# Side chains at the interface of a minibinder and a bacterial acetyltransferase

Target, a bacterial RimJ/RimL family protein N-acetyltransferase: MAYDLLTFSREIDSEVTLRTLRARDATALYALIDGNRAHLREWLPFVDDAQDVTDTQRFILEAAQLADDQKSMAAGIWDGGILAGVIGLMEISVRNRKAEIGYWLAAEHQGRGLVTRACRALITYAFDTVRLHRVEIYCAPENTRSRAIPERLGFVIEGTLREAEWLYDHYVDNVLYAMLAPAWDASS

Starting design, a 66-residue minibinder: MFYRFDLDDDIQRVIDLFLDIKKNTDPETFKRMVEEFIKFVEENSDDEDFVSRVKRLYEDFLEILD

A model of the two together, with the target as the first chain:
């Protein structure tokens, strides 16, 4: 069965859809980032790089090229046609059958289980369709909201990578969470 | 953050070129200039994958012209 990261789409429920970002989504993405700068900037290093729509156009155009090359995919989390956040597969390794999952959500869309449901759908796609063996999530130790996602989904902590991420003006640690395909199949 | 180290330098240069053309031209001029570039690449490149990527990039830009 063939798959195409550029056309990835999943209806999570009657109002929430994941779908790969398209260049035409750049205005919505910019508006979401711009309206949430302080919230997103706490843990995400890209916020200052998004200064106008051209910057989000570049991001989406680059993401589409990487998706075409099977190296990554960035999807919007759409709630009733409104962009609520982004989730993606990154650093896809065909040789090692693994990838990273990253996500963020606007503050006004928190508390409704959107990221947990989005992650569940994306992990299932990663194991069943992309045929990966392993997915990873990296979280700063103090980012309890982000950490709750892999913990709720049954990921295993494999360690803490000291000062592994540059965040504007300082290094932060990353806690490494991992899920393996056999464990996911047993739990689903 | 979706950080990308693996994007091919040639494609990144084309993305930047098309963004620069878009910034400095109207949509009709953009299409004309980029289509001429694509024709040149088709006629002068043996790399079918690169040619395909440039054409897909153009399709993506058509979604955001105005």
């Amino acid at each position: 069965m063939a798959y195409d990261l550029l056309t990835f789409s999943r209806e999570i429920d009657s109002e929430v859809t994941l779908r790969t970002l398209r260049a035409r989504d750049a205005t919505a993405l910019y508006a979401l980032i711009d309206g949430n700068r302080a919230h997103l900037r706490e843990w995400l290093p890209f916020v200052d790089d998004a200064q106008d729509v051209t910057d989000t156009q570049r991001f989406i155009l680059e993401a589409a090229q990487l998706a075409d090359d099977q190296k990554s995919m960035a999807a919007g989390i759409w709630d009733g046609g409104i962009l609520a956040g982004v989730i993606g597969l990154m650093e896809i390794s065909v040789r090692n059958r693994k990838a990273e999952i990253g996500y963020w959500l606007a503050a006004e869309h928190q508390g409704r289980g959107l990221v947990t449901r989005a992650c569940r759908a994306l992990i299932t796609y990663a194991f069943d369709t992309v045929r990966l063996h392993r997915v990873e999530i990296y979280c700063a130790p103090e980012n309890t909201r982000s950490r709750a996602i892999p913990e709720r989904l049954g990921f295993v902590i494999e360690g803490t990578l000291r000062e592994a991420e540059w965040l504007y003006d300082h290094y932060v640690d990353n806690v490494l969470y991992a899920m393996l395909a056999p464990a996911w199949d047993a739990s689903s | 953050m979706f950080y990308r180290f693996d994007l091919d330098d040639d494609i990144q240069r084309v993305i930047d070129l098309f963004l620069d053309i878009k910034k400095n031209t109207d949509p009709e001029t953009f299409k004309r200039m980029v289509e001429e570039f694509i024709k040149f690449v088709e006629e002068n490149s043996d790399d079918e994958d690169f040619v395909s990527r440039v054409k897909r990039l153009y399709e993506d830009f058509l979604e955001i012209l105005d």

The site centres on a target helix carrying hydrophobic L61 and L66 among polar Q57, R58, E62, Q65, D68 and D69. Nearby lie R22, A23 and R24, and a patch around M90 and E91. The binder meets this surface with its N-terminal loop and helices 1 and 3.

All structures and effects here come from computation and, though plausible, are unverified by experiment. Substituted residues always belong to the binder, and their contact partners to the target.

## 1. Q12H and R56T

Q12, in helix 1, hydrogen-bonds to target E62. R56, in helix 3, packs against L6 and D68 and forms a salt bridge with D68.

Predicted affinity decreases. H12 keeps the hydrogen bond and adds packing, but T56 only grazes Q65 and D68, and binder F2 loses F59 and M90. Threonine is probably too short to replace arginine here.

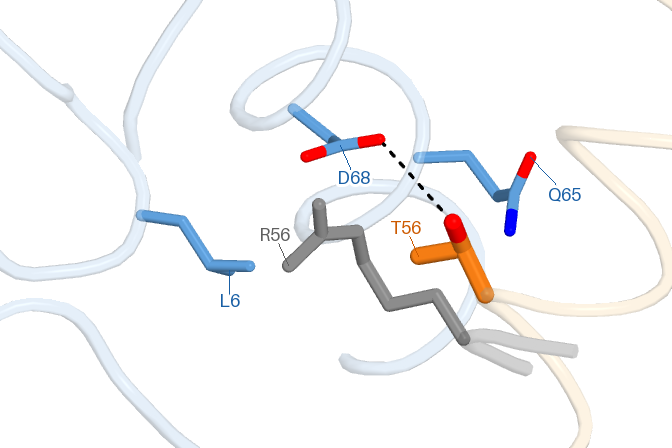
R56T with target L6, Q65 and D68, showing the old side chain in gray, the new in orange and the target's residues in blue. In every panel, a dashed line is a polar contact in that particular model; only those that persist from model to model count as bonds in the text.

## 2. I11V and E63R

I11, in helix 1, rests on target Q65. E63, in helix 3, forms salt bridges with R22 and R24 and hydrogen-bonds to the R24 backbone.

Predicted affinity falls sharply, and no reliable binding mode emerges. A positive charge facing the target's arginines is the likely cause, although the smaller valine may contribute.

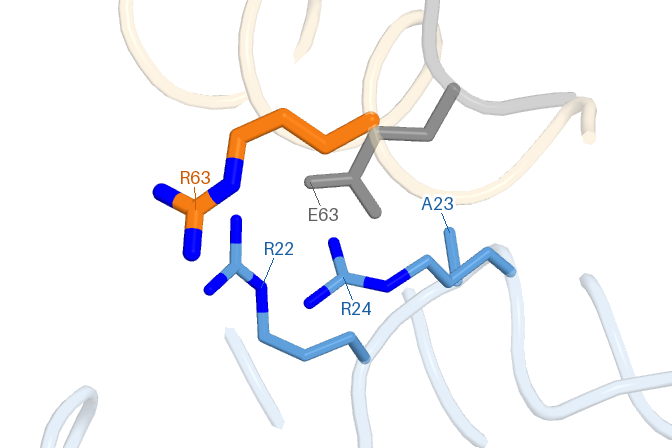
E63R, overlaid on the earlier pose, with target R22, A23 and R24.

## 3. F5Y and S52Y

Neither F5, in the loop, nor S52, in helix 3, contacts the target consistently.

The variant outperforms the start in silico and becomes the best design so far. Y5 packs against L66, K71 and E91 and hydrogen-bonds to the I92 backbone, while Y52 packs against and hydrogen-bonds to D68. Tyrosine's ring and hydroxyl seem to suit these partly polar surfaces, outweighing the loss of binder R56's salt bridge.

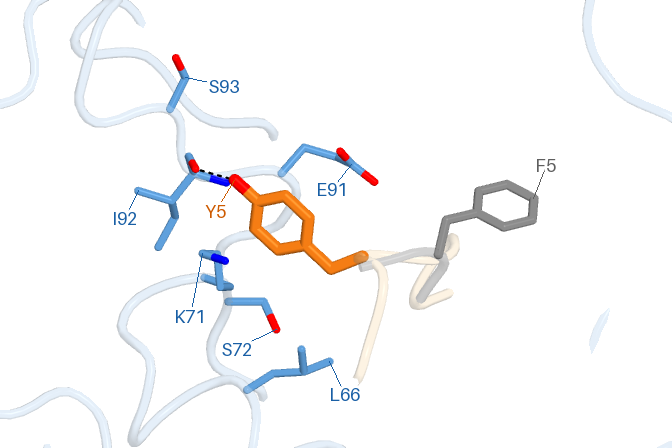
F5Y with target L66, K71, E91 and I92.

## 4. R4E and L57Y

Loop residue R4 just brushes target E91, while L57, in helix 3, packs against L61.

A large decrease in predicted affinity follows, and the binder's placement is uncertain. Glutamate may repel E91, or tyrosine may be too bulky beside L61.

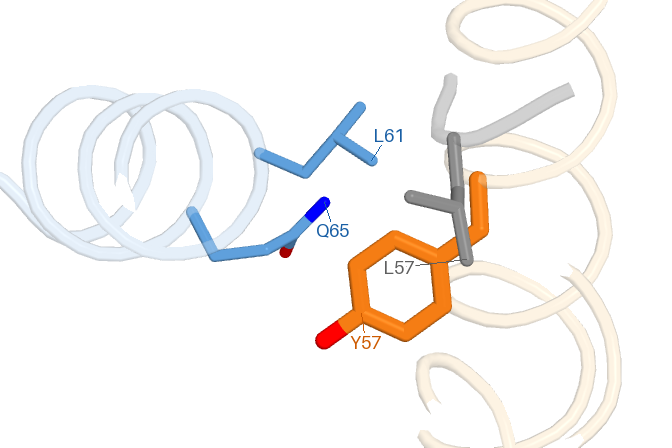
L57Y with target L61 and Q65.

## 5. Y5L and L57I

Y5 touches target L66, K71 and E91 and the I92 backbone; L57 sits on L61.

This pair underperforms in silico. L5 moves to F59, E62, A63 and L66, with no hydroxyl to offer I92. I57 trades L61 for Q65, and binder R53 loses its backbone hydrogen bond to Q65. Isoleucine's branch near the backbone may alter how helix 3 sits.

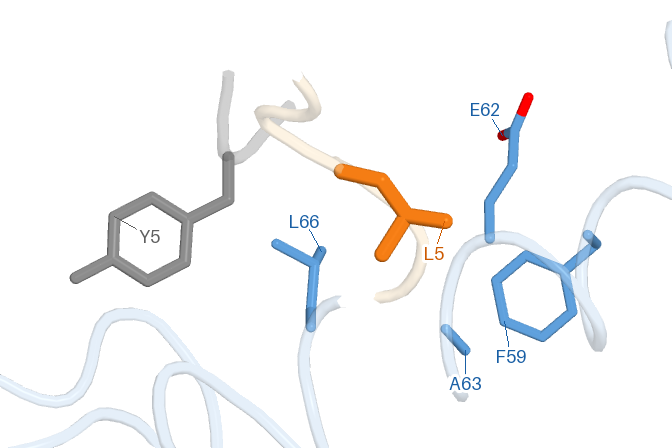
Y5L, with the earlier binder overlaid on the new pose, near target F59, E62, A63 and L66.

## 6. Y3F and L19T

Y3, in the loop, hydrogen-bonds to target E165. L19, in helix 1, packs against T54, R58 and L61.

Predicted affinity drops. F3 exchanges the hydrogen bond for packing on F59 and M90, while T19 scarcely reaches Q57. The small, polar threonine probably cannot cover the surface that leucine does.

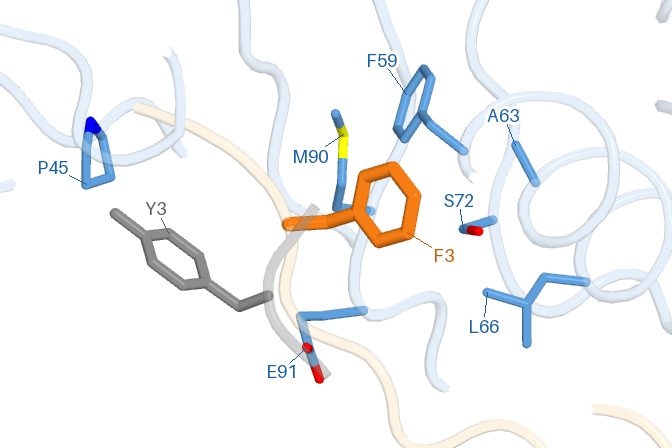
Y3F with target F59, M90 and neighbouring residues.

## 7. Y5F, L19D and R53T

Y5 holds the target's I92 backbone and packs nearby, L19 covers T54, R58 and L61, and R53, in helix 3, makes a backbone hydrogen bond to Q65.

The variant underperforms badly in silico, with no dependable pose. Removing the hydroxyl, placing a charge against L61 and putting a β-branched residue in a helix could each contribute.

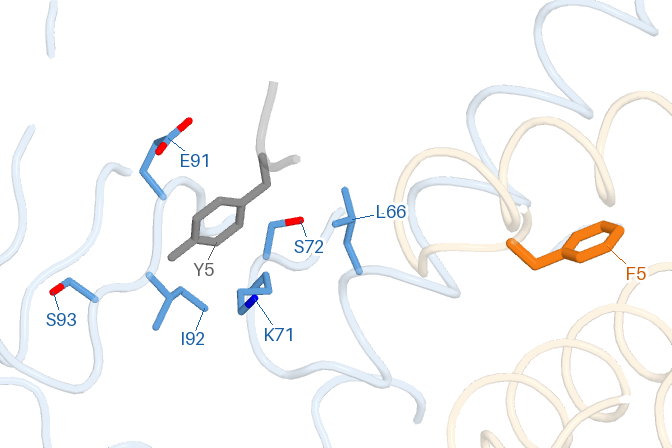
Y5F, overlaid on the earlier pose, with target L66, K71, E91 and I92.

## 8. M1Q and L19T

M1, at the loop's tip, packs against target G102, and L19 against T54, R58 and L61.

The result is a decrease in predicted affinity. Q1 finds no stable partner, and T19 again only skims Q57. The repeat suggests that position 19 needs a larger hydrophobic side chain, though L19T is never tested alone.

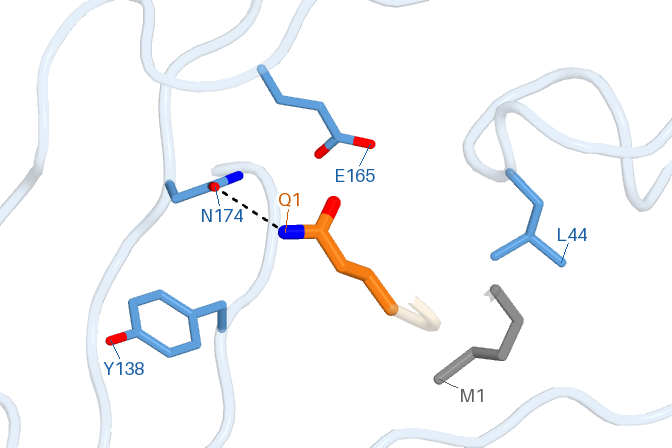
M1Q, with the earlier binder overlaid on the new pose, near target L44, Y138, E165 and N174.

## 9. L57I and E63D

L57 contacts target L61, while E63 lies against R22 and forms a salt bridge with it.

In silico, the variant underperforms the best design so far. I57 again shifts to Q65, and binder R53 again loses its hydrogen bond. D63 makes a backbone hydrogen bond to R24 but no salt bridge. Aspartate keeps the charge, yet apparently lacks the reach.

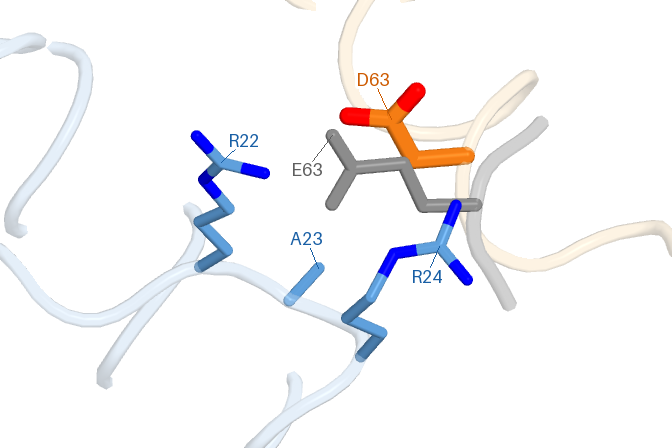
E63D with target R22, A23 and R24.

## 10. Y5E and I64S

Y5 lies against target L66, K71 and E91 and bonds to I92. I64, in helix 3, packs against A23 and Q57.

Predicted affinity declines. E5 touches only E91, bringing like charges together, and S64 keeps A23 but loses Q57. Repulsion and reduced packing probably outweigh binder L19's new contact with Q57.

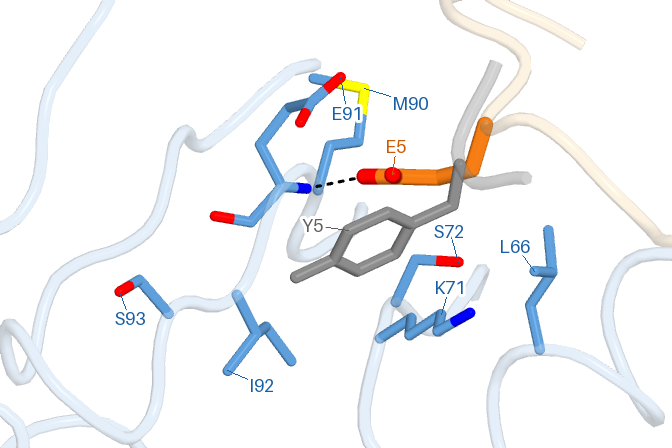
Y5E with target L66, K71, E91 and I92.

## 11. D16S and R53K

D16, in helix 1, forms a salt bridge with target R58. R53 makes its backbone hydrogen bond to Q65.

Predicted affinity increases, and both substitutions join the best design so far. S16 hydrogen-bonds to R58, so a charge seems unnecessary there. K53 keeps the Q65 bond and restores a salt bridge with D69 that R53 made in the starting design. That pairing may explain the gain, even with binder D49 now near the like-charged D69.

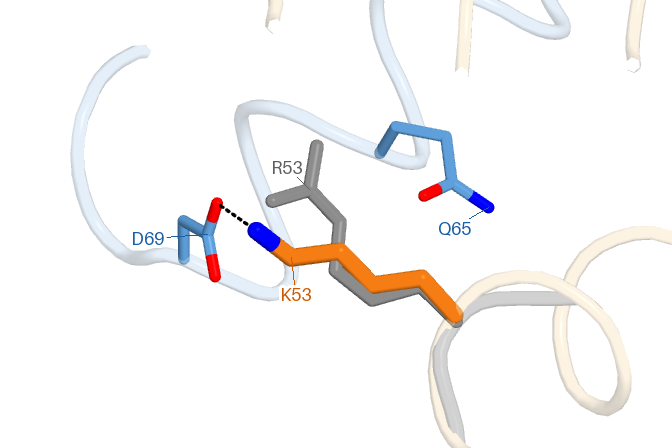
R53K with target Q65 and D69.

## 12. Y3H, L7A and I64L

In the loop, Y3 now packs against target F46 and F59, and L7 against E62 and L66. I64 touches A23 and Q57.

These substitutions underperform in silico. H3 makes only glancing contact with M90 and E100, A7 loses L66, and L64 loses Q57. Reduced packing is the likely cost, and a new salt bridge from binder D60 to R22 comes with like-charge encounters elsewhere.

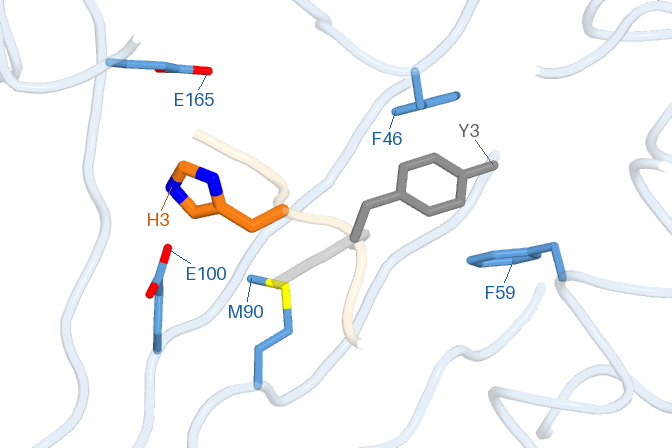
Y3H with target F46, F59, M90 and E100.

## 13. E48P and R56L

E48, in helix 3, has no regular partner, and R56 now only brushes target L6, Q65 and D68.

Predicted affinity is essentially unchanged, and neither substitution is kept. P48 also stays out of contact, L56 packs against L6 and D68, and binder D60 pairs with R22. Alongside the threonine variant, this suggests that reach matters more than charge at position 56.

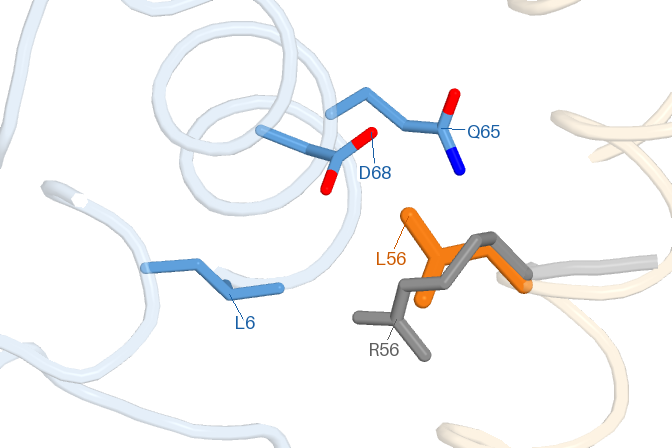
R56L with target L6, Q65 and D68.

## 14. F2E, Y3H and F61M

Loop residue F2 packs against target V86, M90, G102, Y103 and W104, and Y3 against F46 and F59. Binder F61, in helix 3, rests on target L61.

The variant outperforms in silico and becomes the best design so far. E2 and H3 have no lasting contacts, M61 keeps L61, and binder E63 gains a hydrogen bond to the A23 backbone. Flexible methionine may let helix 3 settle better, but the contacts do not explain why shedding so much aromatic packing is tolerated. Y3H appears in both a gain and a loss, leaving its own effect unclear.

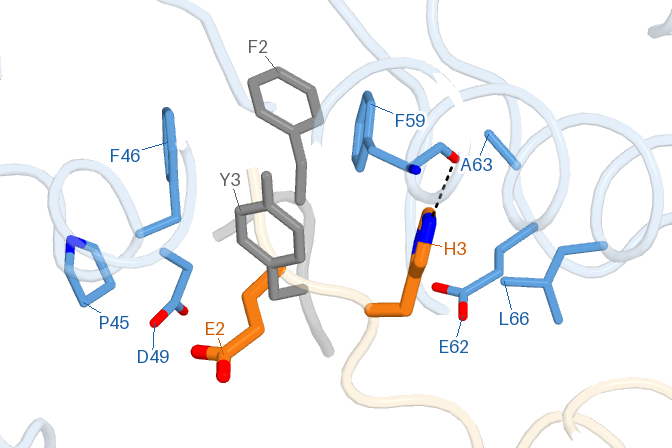
F2E and Y3H with target P45, F46, F59 and neighbouring residues.

## 15. Y5K, I11Q and S16Q

Y5 now packs against target E91, I11 rests on Q65, and S16 hydrogen-bonds to R58.

Predicted affinity decreases steeply. K5 has no steady partner, Q11 hydrogen-bonds to D69 in place of packing on Q65, and Q16 keeps R58. Binder Y52 loses D68 and R56 loses L6, so the interface probably shifts beyond the substituted positions.

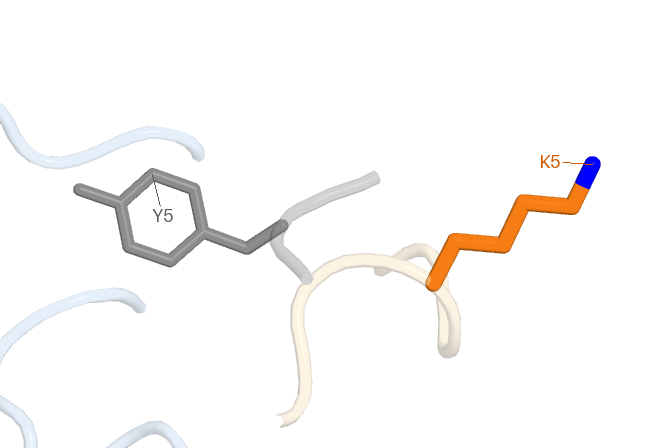
Y5K, with the earlier binder overlaid on the new pose and no target residue close enough to draw.

## What the target wants from a binder

The best design overall is variant 14, which carries F2E, Y3H, F5Y, D16S, S52Y, R53K and F61M. It far outperforms the start in silico, with a confidently modelled interface.

Final design: MEHRYDLDDDIQRVISLFLDIKKNTDPETFKRMVEEFIKFVEENSDDEDFVYKVKRLYEDMLEILD

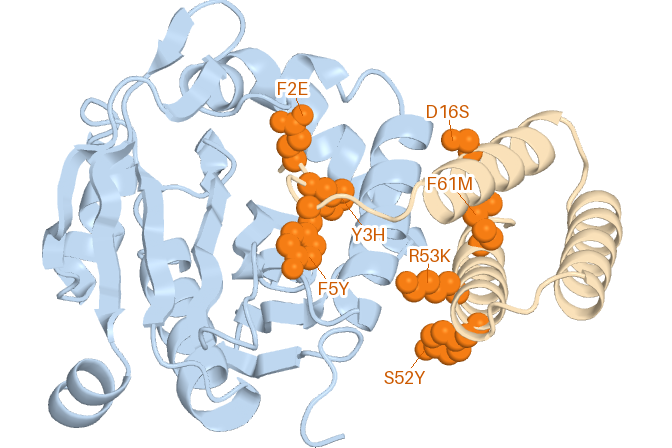
The final complex, with the target in pale blue, the binder in pale orange and side chains that differ from the start as orange spheres.

Because the substitutions come in groups, individual roles remain inferences. The predictions favor hydrophobic cover for target L61 from binder I15, L19, L57 and M61. Beside this core, binder L7 and I11 pack along the same target helix, and I64 spans target A23 and Q57.

Around the rim, they favor binder E63 facing target R22 and R24, K53 facing D69, and a hydrogen-bonding side chain such as S16 facing R58. Tyrosine suits position 5, against target E91, and position 52, against D68. Position 56 appears to need enough length to reach target L6 and D68, whereas aromatics at positions 2 and 3 seem dispensable.

The predictions disfavor small polar or charged residues at 19, isoleucine or tyrosine at 57, and a shortened or reversed charge at 63. Acidic side chains near target E91 also look unfavorable, and every variant that replaces Y5, I11 or I64 underperforms in silico.